Mutating a minibinder against Pseudomonas CheY

The target is the Pseudomonas chemotaxis protein CheY: MPTKSLRVLIFDSRHSQRLQVEKLLNEHGYYRIAPVASFTDLLRLVEYTTVAFDLVVMHGDSIDGTRFGFDLDSFCRKSPGLHHILIYDGRPVDVTEVDWKSSRVIKKVSGPADRMVISSLMKLIDPARKERV

The starting design is a 93-residue minibinder: MSEEKLKELDVLVLYLQIRIESYKEQYKEKGGKGINLDSVDSFANDVLNAFAKFSPDGEYKEEYDEMKKLAEEVIKQDKITLDILEKMEKFFN

The site on CheY centres on strand residues A34, P35 and V36, with F53, L45 and Y48 nearby. Around this largely nonpolar patch lie a loop carrying Y31 and R32 and a helix carrying H15, R18 and L19. The binder lays its first helix across the site, while its second helix meets the Y31 loop.

All structures and binding effects described here are computed predictions, not measurements. Each variant is made from, and compared with, the best design so far, which I call the template.

In the calculations, E8R/Y15D is predicted to leave binding about unchanged. Binder E8 only grazes target T50, and arginine there finds no lasting partner. On the first helix, Y15 gives up its packing against target A34 and F53, but the aspartate forms a salt bridge with target R7, which may offset the loss. The starting design stays the template.

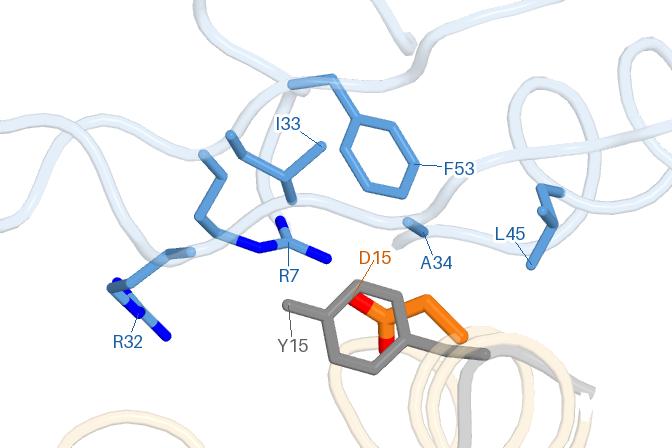
Y15D near target R7, A34 and F53, with the old side chain gray, the new one orange and target residues blue. Throughout, dashed lines are the polar contacts of just the one model drawn; a bond that most other predictions lack is treated as absent in the text.

Following V11I/R19H, the binder is predicted to bind far less tightly. In the template, V11 rests against target Y48 and T49, while R19 lies on target I33 and A34 and hydrogen bonds to the backbone of Y31 and I33. The variant cannot be docked with confidence. Isoleucine might crowd its spot, or histidine might lack arginine's reach, but the pair cannot be separated.

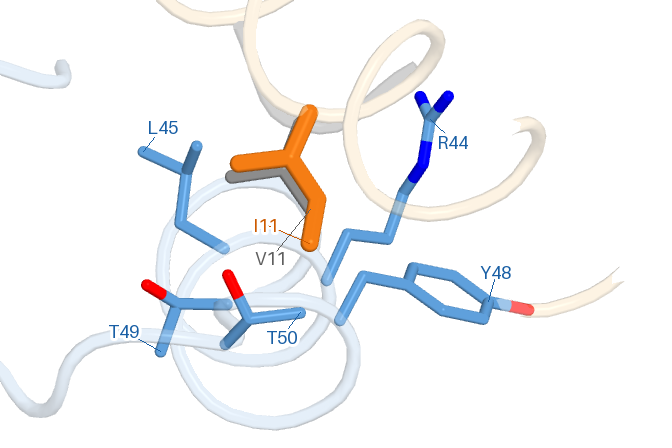
V11I beside target L45, Y48 and T49.

K68R/K79L is expected to weaken binding. These binder positions, in the third helix and a loop, make no stable contact with CheY before or after. Elsewhere, binder E25 loses its salt bridge to target R18, and binder R19 moves close to the like-charged target R32. Any effect is presumably indirect.

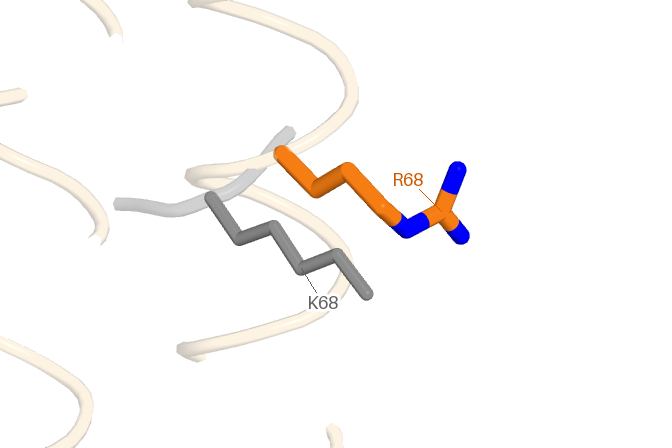
K68R, with the old binder laid onto the new pose and no target residue near enough to draw.

E8I is predicted to weaken binding greatly. The isoleucine settles against target T50, which the glutamate only brushed, and binder S22 gains a hydrogen bond to target E22. These contacts do not explain the drop, and they warn us that added packing need not be an improvement.

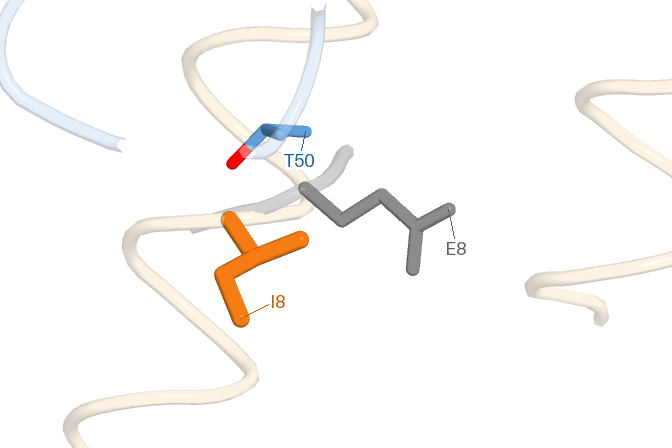
E8I next to target T50.

With E29H/D46E, modelled binding is much weaker. Binder E29 had hydrogen bonded to and leaned on target H15, while D46, on the second helix, formed a salt bridge with target R32. The mutations alter polar contacts on opposite sides of the site, but no reliable pose emerges to show which matters.

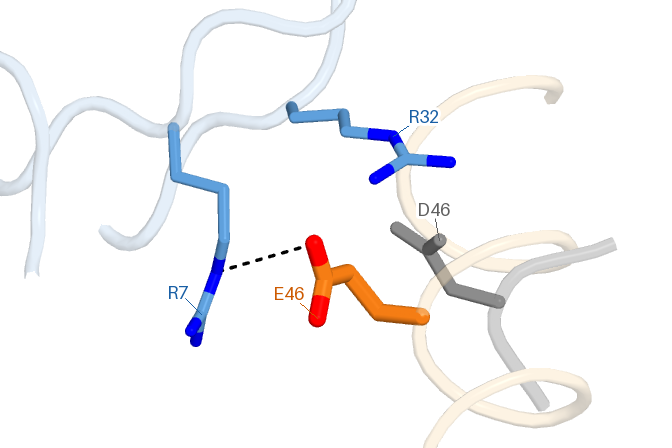
D46E with target R7 and R32.

I18T is expected to weaken binding substantially. Binder I18 sits mid-interface, covering target A34, P35 and V36. Threonine keeps the first two but loses V36, and the neighbouring binder R19 comes away from target I33 and A34. A smaller, more polar side chain seems a poor cover for this hydrophobic strand.

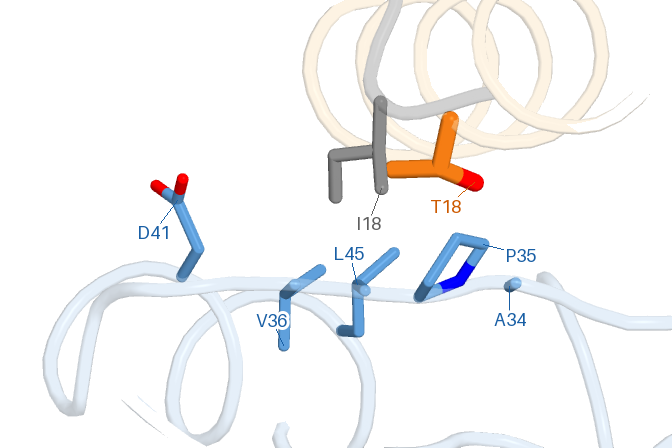
I18T over target A34, P35 and V36.

The calculations predict weaker binding for K7N/D46E. Locally it looks attractive: binder N7 hydrogen bonds to and packs against target Y48, which the lysine hardly reached, and E46 pairs with both target R7 and R32. Across the site, however, binder E25 loses its packing on target H15 and its salt bridge to R18. The gains on one side may come at the expense of the other.

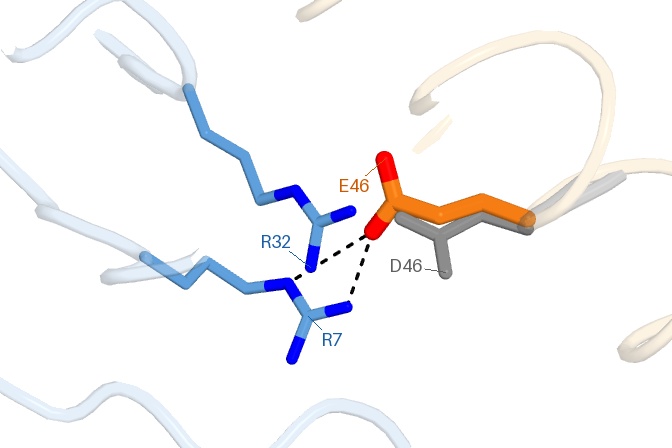
D46E near target R7 and R32, with the old binder laid onto the new pose.

Following I18V, the binder is predicted to bind much less tightly. Valine still touches target A34, P35 and V36, but binder R19, E25 and Q26 lose contacts with target I33, R18 and L19, respectively. Valine is nonpolar and just one carbon smaller, so together with the threonine result this suggests that position 18 needs isoleucine's full volume.

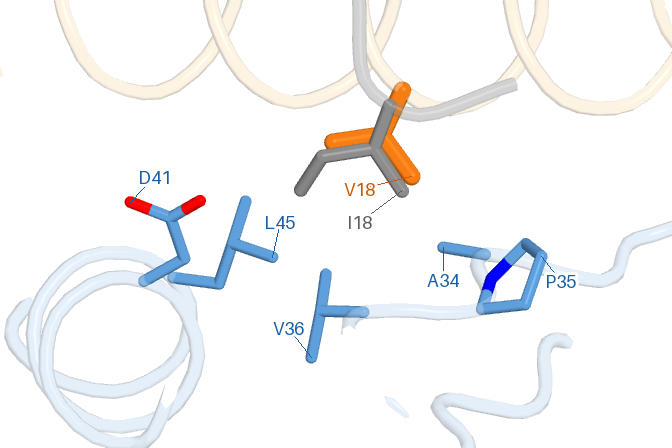
I18V over target A34, P35 and V36.

V13L/D38N is expected to improve binding. Binder position 13, on the first helix, has no persistent target contact as either residue. On the second helix, N38 keeps the aspartate's hydrogen bond and packing with target Y31, now without a charge. Binder Y15 also gains a hydrogen bond to the backbone of target R32. Leucine's greater helix propensity or the neutral amide could be responsible, though neither is tested alone. This variant becomes the template.

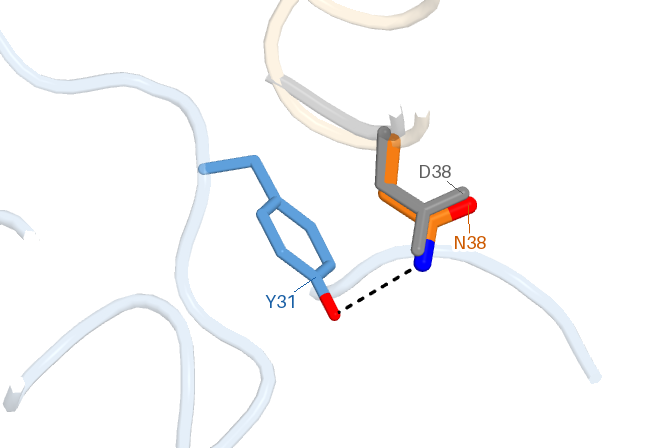
D38N against target Y31.

E25W/S42Y is predicted to make little difference to binding. Binder W25 lies against target H15 as the glutamate did, and Y42 extends the serine's contact with target Y31 to R32. Meanwhile, binder Y15 and E29 lose their hydrogen bonds to the target R32 backbone and H15. These peripheral positions seem to accommodate large rings without a net benefit, so the template stands.

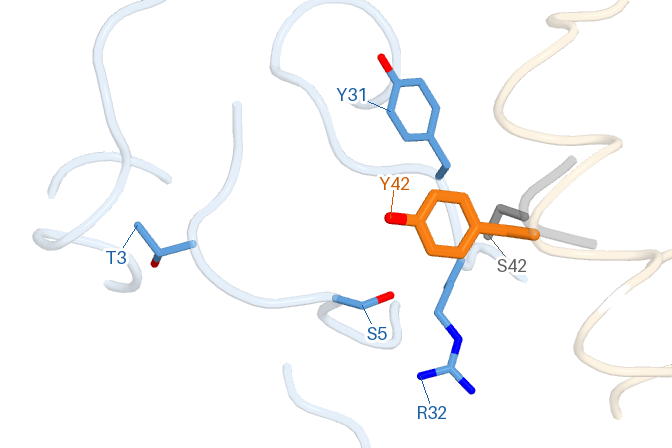
S42Y beside target Y31 and R32.

After L14F/E29N, the binder is predicted to bind about as tightly as the template. Binder F14 adds target D41 to the leucine's contacts with R44 and L45, and N29 preserves the hydrogen bond to target H15. Binder D10 gains a salt bridge with target R44, but V11 leaves target Y48 and T49 for V51. It looks like an even trade, and neither mutation is kept.

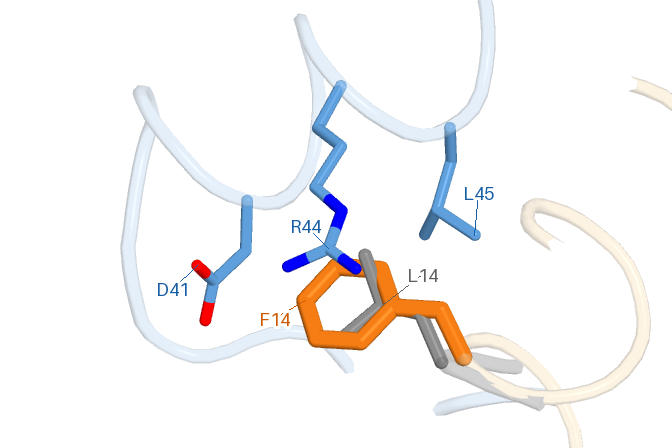
L14F against target D41, R44 and L45.

E8K/N36Q is expected to weaken binding sharply. Binder K8 reaches target Y48, whereas the glutamate skimmed T50. In the binder's loop, N36 had packed against target N26, and the longer glutamine only brushes Y31. Binder V11 and E25 also lose packing on target T49 and H15. Either mutation could be to blame, though positive charge at position 8 is an incomplete explanation, since arginine was tolerated alongside Y15D.

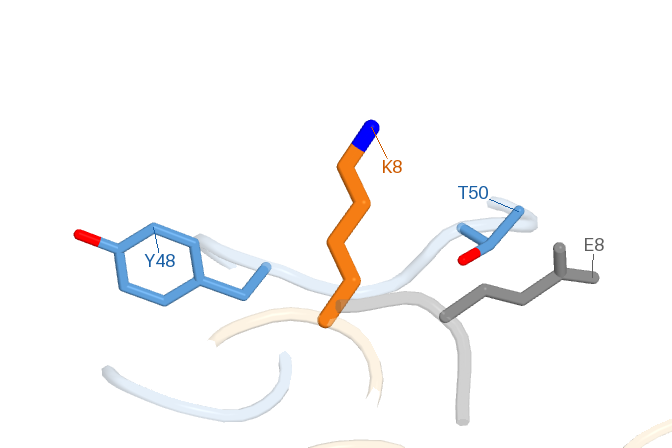
E8K near target Y48 and T50.

Y15F is predicted to strengthen binding. In the template, the tyrosine packs against target L9, A34 and F53 and hydrogen bonds to the R32 backbone. Phenylalanine forfeits that bond but keeps the packing and extends it to target R7, R32 and I33, while binder V11 exchanges target L45 for F53. Without its hydroxyl, the ring can probably seat more fully in this largely nonpolar hollow. Y15F joins V13L/D38N in the template.

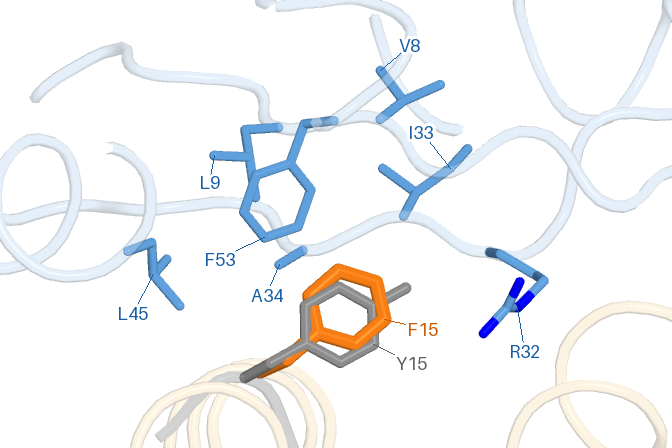
Y15F among target L9, R32, I33, A34 and F53.

With D46S, the binder is predicted to hold the target far less tightly. The aspartate both packs against target R32 and forms a salt bridge with it, whereas the short, neutral serine makes no sustained contact. Binder F15 and V11 also lose contact with target R7 and F53. The ion pair likely anchors the second helix and helps steady the packing nearby.

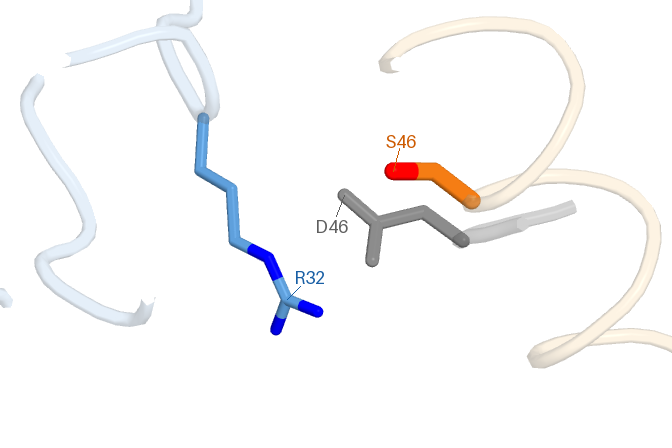
D46S facing target R32.

K7R/I18T is expected to weaken binding considerably. Arginine at binder position 7 stays as marginal to target Y48 as the lysine was. T18 keeps only target V36, losing A34 and P35. Given its earlier result alone, the threonine is the likelier cause.

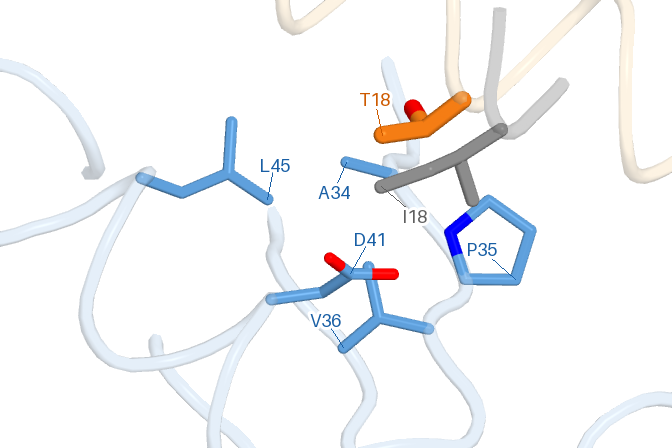
I18T beside target A34, P35 and V36.

For R19A, the calculations predict a large loss of binding. The template's arginine stretches along target I33 and A34, a surface that a methyl group could hardly cover, and the alanine variant yields no trustworthy pose. The histidine-containing variant fared similarly, which fits a need for a long side chain here.

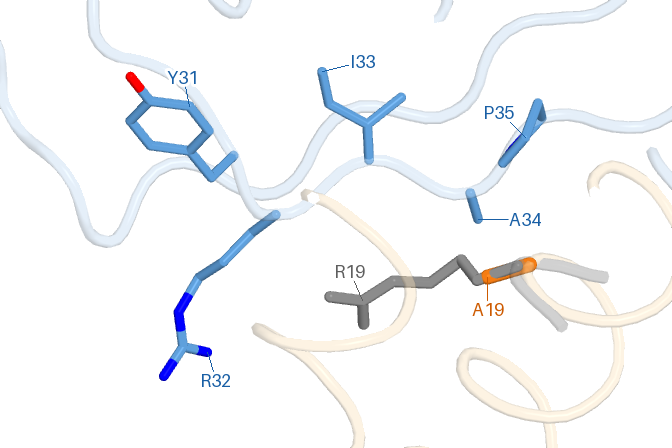
R19A near target R32, I33 and A34.

Following F15Q/Q26K, the binder is predicted to bind much more weakly. Binder Q15 makes only glancing contact with target R7, L45 and F53, in place of the ring's broad packing. K26 swaps the glutamine's contact with target L19 for a salt bridge to E22. I suspect the vacated hollow, since glutamine also lacks the compensating salt bridge that aspartate made there, but Q26K may contribute. The template stays.

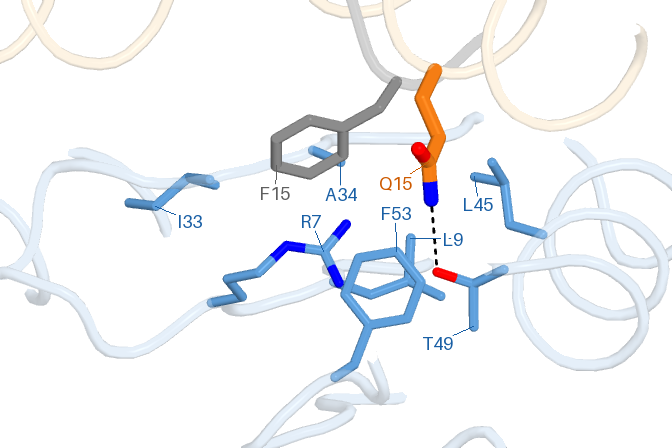
F15Q among target R7, L9, L45 and F53.

The best design overall is therefore V13L/Y15F/D38N, predicted to bind far better than the start, with a confidently modelled interface: MSEEKLKELDVLLLFLQIRIESYKEQYKEKGGKGINLNSVDSFANDVLNAFAKFSPDGEYKEEYDEMKKLAEEVIKQDKITLDILEKMEKFFN

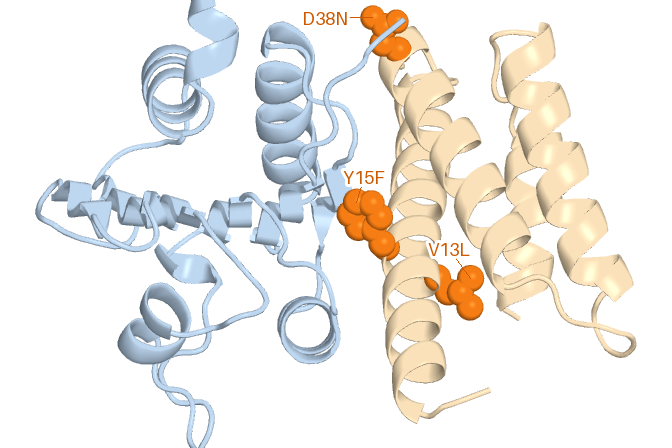
The final complex, with the target pale blue, the binder pale orange and the side chains that differ from the start as orange spheres.

For this face of CheY, the predictions favor a well-filled nonpolar centre. They prefer phenylalanine at binder position 15, among target L9, I33, A34 and F53, and isoleucine at 18, over target A34, P35 and V36, with the long R19 alongside. Binder V11 and L14 continue the packing toward target Y48 and L45. Around that centre, they favor aspartate at 46 for target R32, and the best design has hydrogen-bonding side chains at 38 for target Y31 and at 25 and 29 for target H15. N38 is supported only together with L13.

The predictions argue against shrinking binder residues 18 or 19, removing the acid at 46, or placing isoleucine at 8. Both variants with glutamate at 46 also fare worse, though each carries a second mutation. Larger rings at 14, 25 and 42 bring no predicted gain in the pairs tried, and a new contact at the rim is best judged by what happens to the rest of the interface.